# Fitting a minibinder to an arginine-rich helical surface

Arginine presents a binder with two kinds of chemistry: a positive tip that pairs with acids and a hydrocarbon stem that can lie against nonpolar groups. The target, a periplasmic heavy metal sensor from Chlorobiales, mixes many arginines with tryptophans and methionines, so charge and packing have to be handled side by side.

Target sequence: MKRIIFFSWLCLIAALPVQAQERTREGLDWTIQQLSARLKLTPEQEKKIEAIIYDTQEALKKDRESAEGNRWALMRAWRERIQEMDAKIESELQDEQKALYEELKKERRERMMQRIRERRGE

Starting binder, 68 residues in three helices: DSEDEGEVLIALVRRLVRLMKKIERAEERGEPPDERTIRTAYILMNILMNYFDEEELFQLMNILSDEA

The predicted pose of the binder on its target:
């Protein structure tokens, strides 16, 4: 059951360095497979959502390059990108799939919060 | 207090998210955001960057945005 945490990191956060683009593509394929299984996506939905996530990851990378150390600008730009990605993904989903997507995001939040709480001992 | 450090950090990130949403809402209305809010958000983010790198802070902000 290790896929949800990895999925959340990759799907919603494009933190991979530029030189790891090949591994980013492999992670995207895995992410789409997990999304498809959890949301019951059609092949057409898979293709559209994969493109949305890929485009978002490229935008996040360009934002980091453009920000050049302005952390405030970077956080605001990344937040906008993720909000846009989320809206685009939801626009491809039927109502039942949207409910599953919301549950997946809730599970991701709970797991991430637990991880942070465990780190605080450090 | 190191016993509560994780909870304090999470609370600070929640506050940063709320400040950022307030700024965003003002911008969406075509209004200039409150200058004190911007300054507070900037200061808070710089403090949090002592505990998180950019990617970690963004991930936590994104997660807490879904909550708040």

All structures and outcomes here come from computation, and none has been checked by experiment. Every swap is made in the binder and compared with the current lead, the best design so far.

## 1. Tyr42 to Lys

Swapping Tyr42 for Lys in helix 2 gives a design predicted to bind far more tightly, and it becomes the current lead. Both side chains lie against target Trp72, while binder Glu54 loses its packing on target Arg71. Lysine can offer an indole ring both a flexible stem and a cation, but the contacts alone do not explain so large a gain.

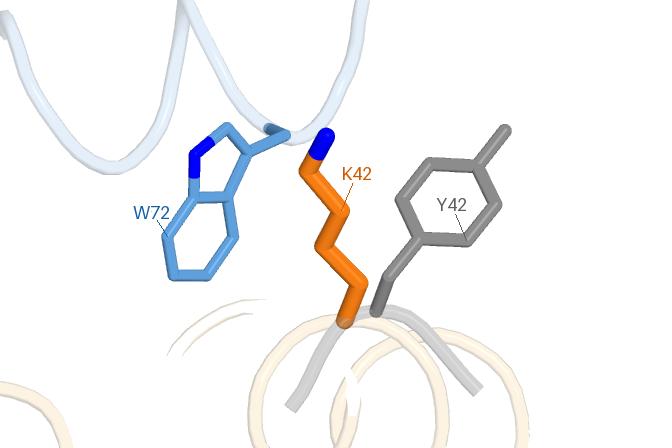
Tyr42 to Lys beside target Trp72, with the old side chain gray, the new one orange and target residues blue. The close-ups each come from a single predicted structure, whose polar contacts are dashed; the discussion ignores those that don't recur across predictions.

## 2. Glu24 to Gln, Met45 to Tyr

With Glu24 to Gln and Met45 to Tyr, the design scores far below the current lead. In helix 1, neutral Gln24 loses the salt bridge to target Arg79 and only grazes it. In helix 2, Tyr45 meets target Met75 instead of Arg71 and Trp72. Either change could be responsible.

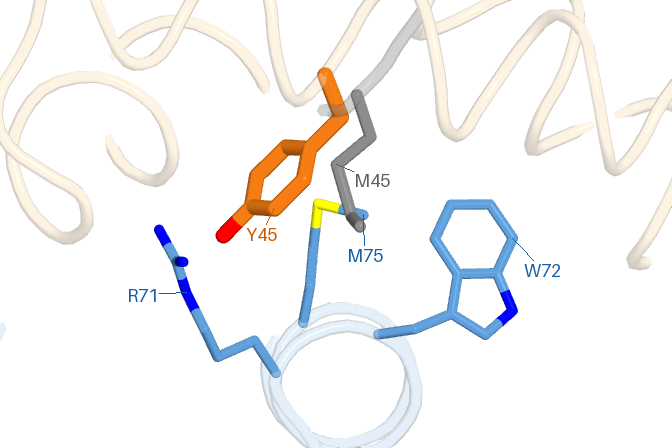
Met45 to Tyr, with target Arg71, Trp72 and Met75.

## 3. Phe58 to Asp, Asn62 to Ser

Two helix 3 swaps, Phe58 to Asp and Asn62 to Ser, are predicted to weaken binding greatly. Phe58 covers target Trp9, Met75, Trp78, Arg79 and Ile82. Asp58 forms a salt bridge with Arg79 but packs only on Met75 and Trp78, Ser62 leaves Ile82, and the binder shifts. A new charge pair is probably poor compensation for that nonpolar cover.

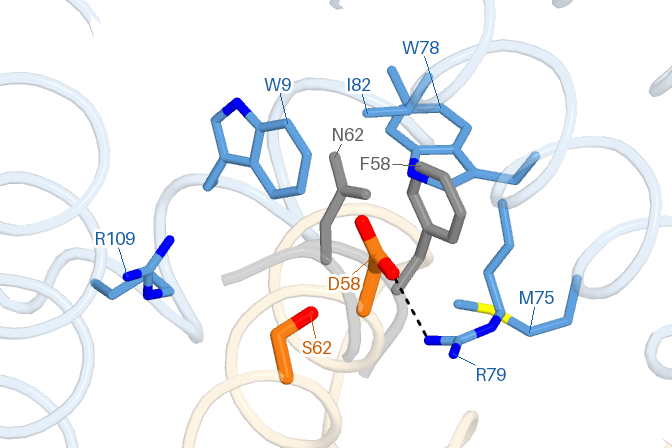
Phe58 to Asp and Asn62 to Ser, with target Trp9, Met75, Trp78, Arg79, Ile82 and Arg109.

## 4. Glu24 to Leu

Glu24 to Leu scores below the current lead. Leucine still rests on target Arg79 but cannot form the salt bridge, and binder Ser65 loses its hydrogen bond to the same arginine. This lone swap suggests that Arg79 needs polar partners as well as packing.

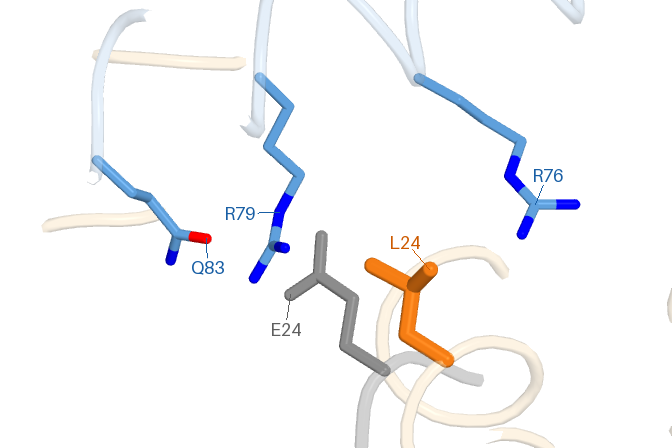
Glu24 to Leu, near target Arg76, Arg79 and Gln83.

## 5. Glu27 to Met

Predicted binding is much weaker after Glu27 to Met in helix 1. The salt bridge to target Arg76 gives way to a glancing contact, and binder Met20 and Glu24 lose their packing on target Arg79. The cost may reflect this wider disturbance rather than the missing charge alone.

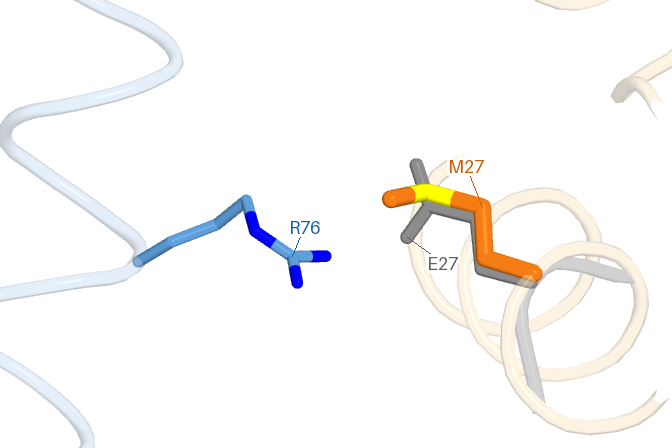
Glu27 to Met by target Arg76, with the old binder laid onto the new pose.

## 6. Leu9 to Ala

Leu9 to Ala scores about level with the current lead and is not kept. Neither helix 1 side chain touches the target steadily, which may explain the tolerance, although binder Tyr51 and Phe52 lose contact with target Arg119.

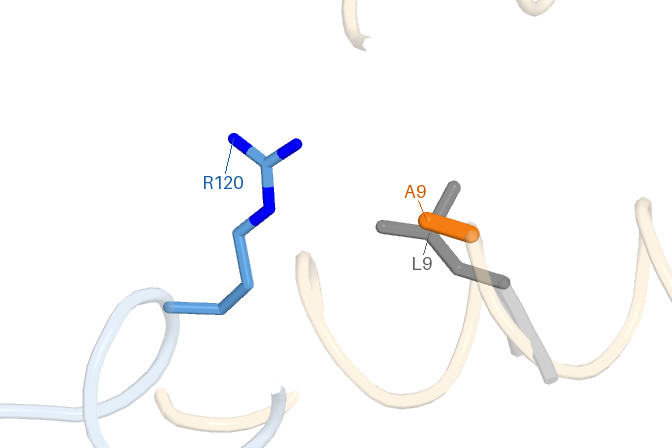
Leu9 to Ala, with target Arg120.

## 7. Met20 to Glu, Glu54 to Tyr

Combining Met20 to Glu with Glu54 to Tyr yields weaker predicted binding. In helix 1, Glu20 pairs with target Arg79 but gives up methionine's packing on Met75 and Arg76, and binder Glu24 loses its own bridge to Arg79. In helix 3, Tyr54 trades salt bridges with target Arg64 and Arg71 for broader packing and hydrogen bonds to the backbone. The two acids may be competing for Arg79, though neither swap is isolated.

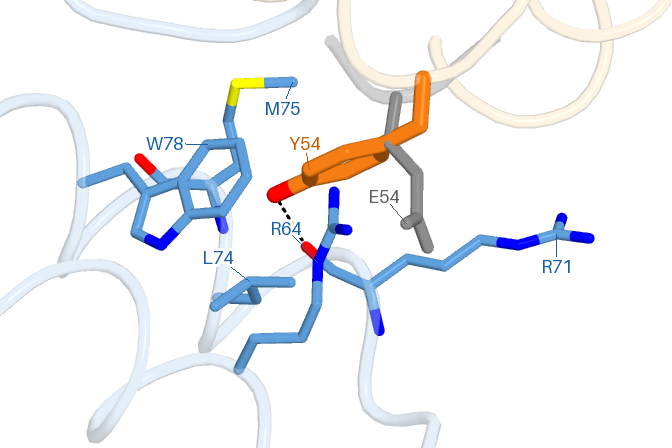
Glu54 to Tyr, among target Arg64, Arg71, Leu74, Met75 and Trp78.

## 8. Glu7 to Ala, Glu56 to His

Glu7 to Ala with Glu56 to His leaves predicted binding about the same, and the current lead stays. Salt bridges to target Arg117, from helix 1, and Arg119, from helix 3, both disappear. These pairs near the target's C-terminus seem to contribute little.

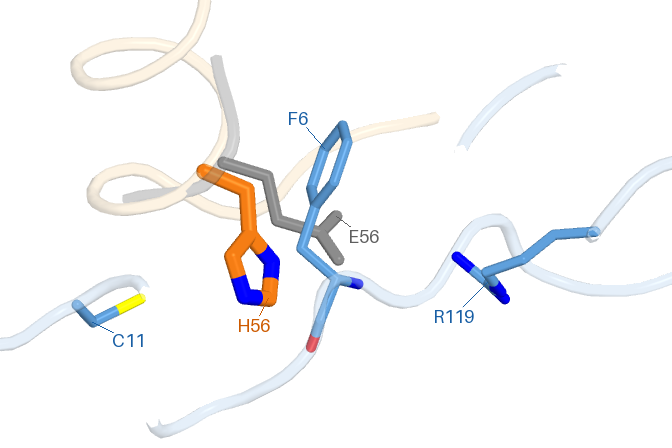
Glu56 to His, with target Phe6, Cys11 and Arg119.

## 9. Glu24 to Ala, Asp66 to Pro

The design carrying Glu24 to Ala and Asp66 to Pro scores far below the current lead. Ala24 cannot reach target Arg79. Pro66 loses aspartate's faint contacts with target Lys105 and Arg109, and neighboring binder Glu67 comes off Arg109. Proline, which lacks a backbone NH, may add to the damage by unsettling the end of helix 3.

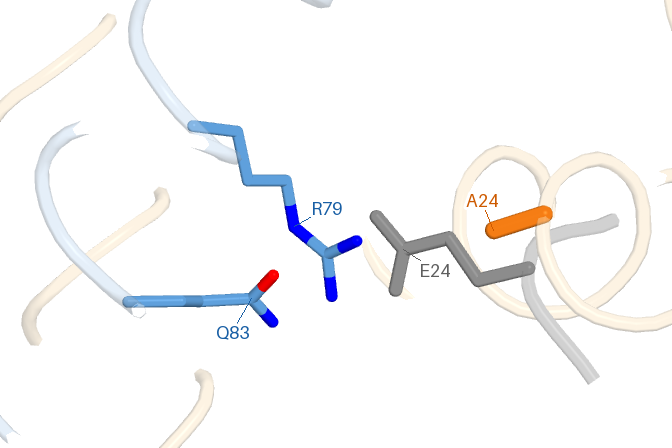
Glu24 to Ala, facing target Arg79 and Gln83.

## 10. Arg14 to His, Tyr51 to Ala

Little changes in predicted binding with Arg14 to His and Tyr51 to Ala, and neither is retained. Arg14, in helix 1, only brushes target Met113, and histidine makes no lasting contact. Position 51, ending helix 2, keeps a backbone hydrogen bond to target Arg119 and adds one to Arg120, so its ring appears dispensable.

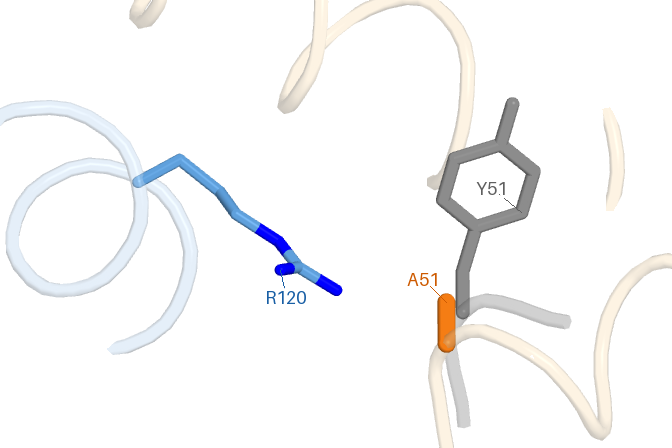
Tyr51 to Ala, beside target Arg120.

## 11. Arg14 to Tyr, Glu24 to Ala

Arg14 to Tyr plus Glu24 to Ala is predicted to bind more weakly. Tyr14 only skims target Arg109 and Met113. Ala24 again abandons target Arg79, which now has the like charge of binder Lys21 close by. Every replacement of Glu24 has come with a loss, pointing to that acid as the likelier cause.

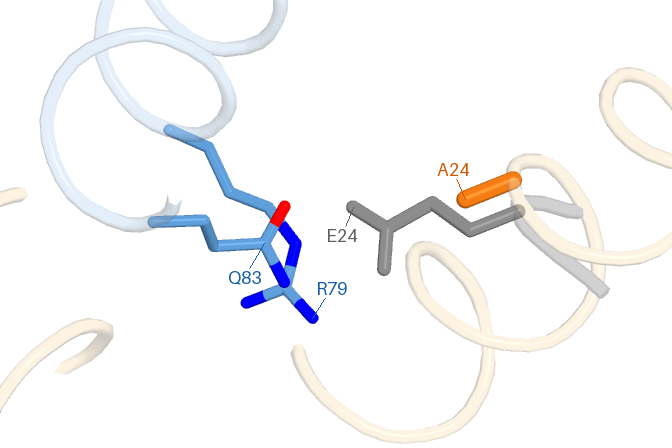
Glu24 to Ala, with target Arg79 and Gln83.

## 12. Met20 to Ile, Gln59 to Val

Met20 to Ile and Gln59 to Val together score roughly even with the current lead, which stands. Ile20 holds target Trp72 and Arg79 but not Met75 or Arg76. In helix 3, Val59 packs on target Phe6, where glutamine only grazes Ser8, Trp9 and Met112. The effects may be small or may cancel.

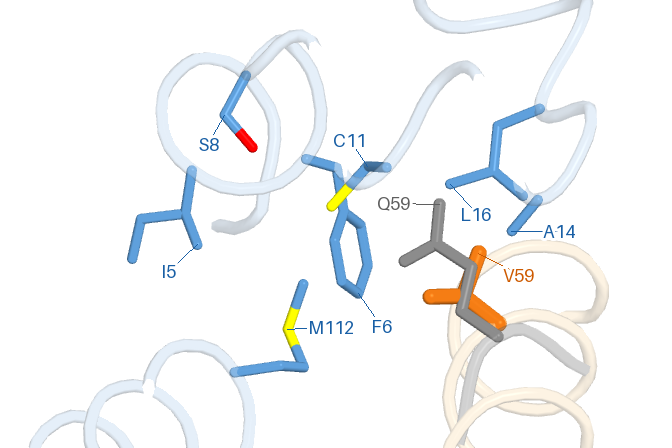
Gln59 to Val, with target residues including Phe6, Ser8 and Met112.

## 13. Met49 to Leu, Leu64 to Phe

With Met49 to Leu and Leu64 to Phe, the binder is predicted to bind more tightly, and both swaps enter the current lead. Leu49, in helix 2, preserves packing on target Arg71. In helix 3, Phe64 rests against target Met113, which leucine scarcely reaches. An aromatic ring suits methionine's polarizable sulfur, a plausible source of the gain, but the swaps are not tested separately.

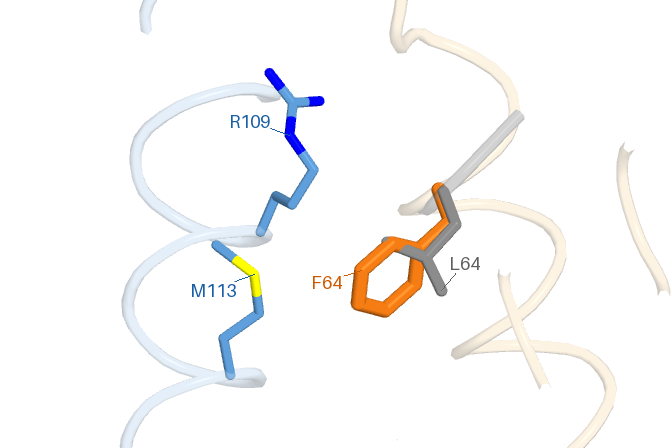
Leu64 to Phe, against target Arg109 and Met113.

## 14. Gly6 to Ala, Asn62 to Ala

Gly6 to Ala with Asn62 to Ala scores much like the current lead and is set aside. In helix 1, the new methyl of Ala6 meets target Arg117 and Arg120, while binder Ile10 loses Arg117. Position 62 exchanges target Ile82 for Leu12. Contacts move around without an evident net benefit.

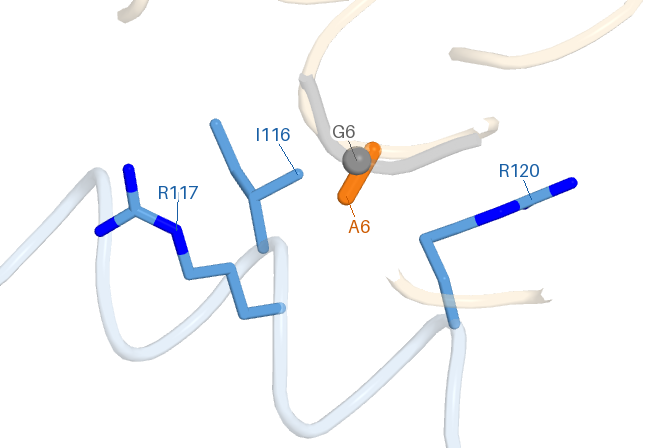
Gly6 to Ala, near target Ile116, Arg117 and Arg120.

## 15. Glu55 to Leu

Predicted binding is essentially unchanged by Glu55 to Leu in helix 3, so glutamate stays. Leucine forfeits the salt bridge to target Arg64 and only lightly touches Trp9 and Trp78. Binder Glu54 also pairs with Arg64, perhaps making this acid redundant.

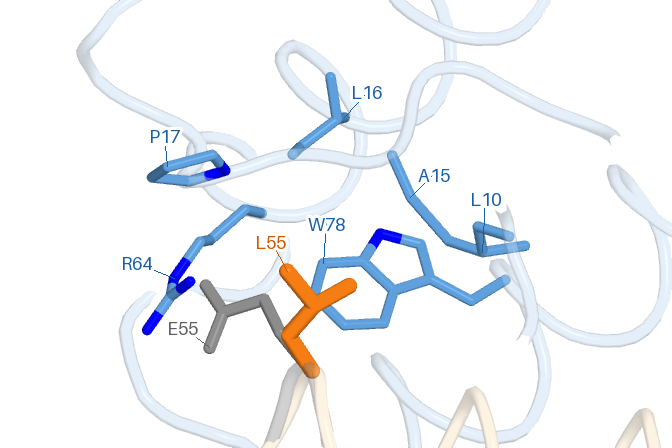
Glu55 to Leu, with target residues including Arg64 and Trp78.

## 16. Glu27 to Gly, Glu54 to Tyr

Glu27 to Gly alongside Glu54 to Tyr scores on a par with the current lead and is not adopted. Salt bridges to target Arg76 and Arg64 go, but Tyr54 packs on target Arg71, Leu74, Met75 and Trp78 and hydrogen-bonds to the backbone of Arg71 and Met75. Tyrosine may offset the loss at position 27, or glycine may simply be less disruptive there than methionine.

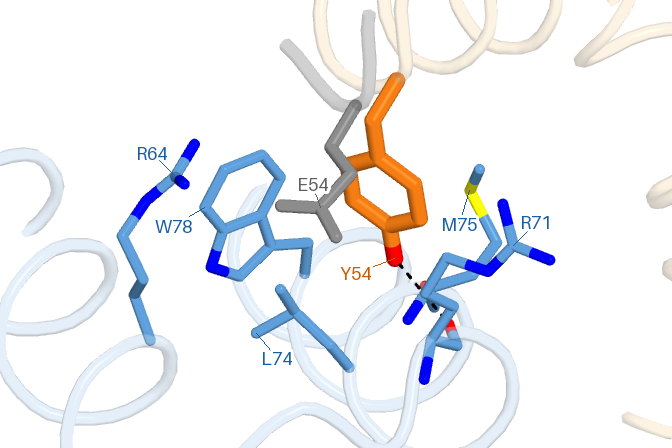
Glu54 to Tyr, with target Arg64, Arg71, Leu74, Met75 and Trp78.

## 17. Ala41 to Phe

Ala41 to Phe in helix 2 is predicted to bind more weakly. The ring packs on target Trp72, as alanine does, but binder Met20 and Met45 lose their hold on that tryptophan. The extra bulk seems to crowd out existing partners.

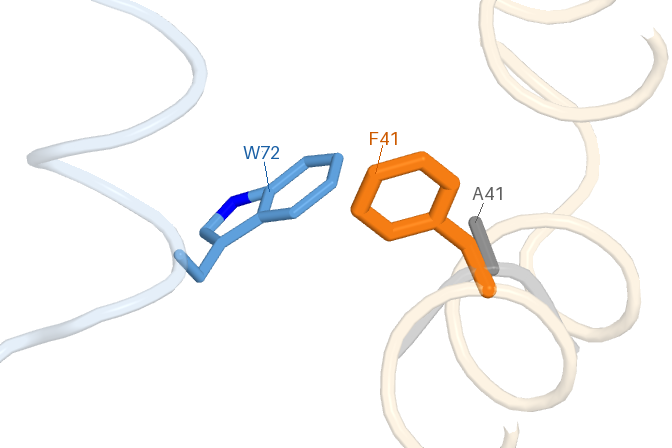
Ala41 to Phe, next to target Trp72.

## 18. Leu60 to Tyr, Met61 to Val

Leu60 to Tyr and Met61 to Val, both in helix 3, score above the current lead and are kept. Tyr60 retains target Met112 and Ile116 while releasing Phe6. Where Met61 makes only fleeting contact, Val61 packs on target Met75 and its backbone hydrogen-bonds to Arg79. Binder Leu16 and Met20 also settle onto Met75. A closer fit there may explain the gain, though neither swap can be credited alone.

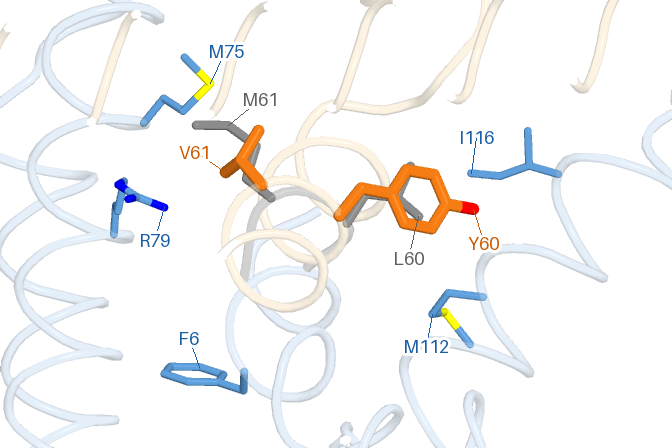
Leu60 to Tyr and Met61 to Val, with target Phe6, Met75, Arg79, Met112 and Ile116.

## What this target wants from a binder

The best design carries Tyr42 to Lys, Met49 to Leu, Leu60 to Tyr, Met61 to Val and Leu64 to Phe. It scores far above the start, with a confidently modelled interface.

Final sequence: DSEDEGEVLIALVRRLVRLMKKIERAEERGEPPDERTIRTAKILMNILLNYFDEEELFQYVNIFSDEA

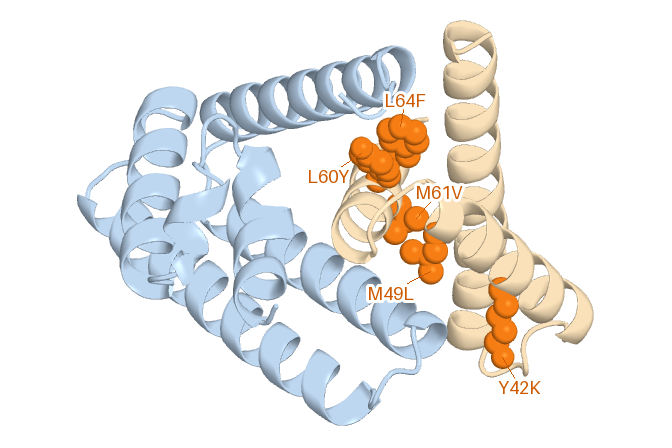
The final complex, with the target pale blue, the binder pale orange and side chains that differ from the start as orange spheres.

The predictions favor nonpolar cover for two target patches. Around Trp72, Met75 and Trp78, the binder supplies Met20, Met45, Phe58, Val61 and a small Ala41, with lysine strongly preferred to tyrosine at position 42. Against target Met112, Met113 and Ile116, it places Ile10, Ile63 and the aromatic Tyr60 and Phe64, though each of those rings arrives with a second swap.

Among the charges, the predictions most consistently favor binder Glu24 opposite target Arg79. Glu27 opposite target Arg76 is worth keeping on more mixed evidence, while the acids at binder positions 7, 55 and 56 look replaceable. The models argue against removing the acid at 24, putting methionine at 27 or crowding position 41. From paired swaps, they also caution against acids at the packing positions 20 and 58, tyrosine at 45 and proline at 66.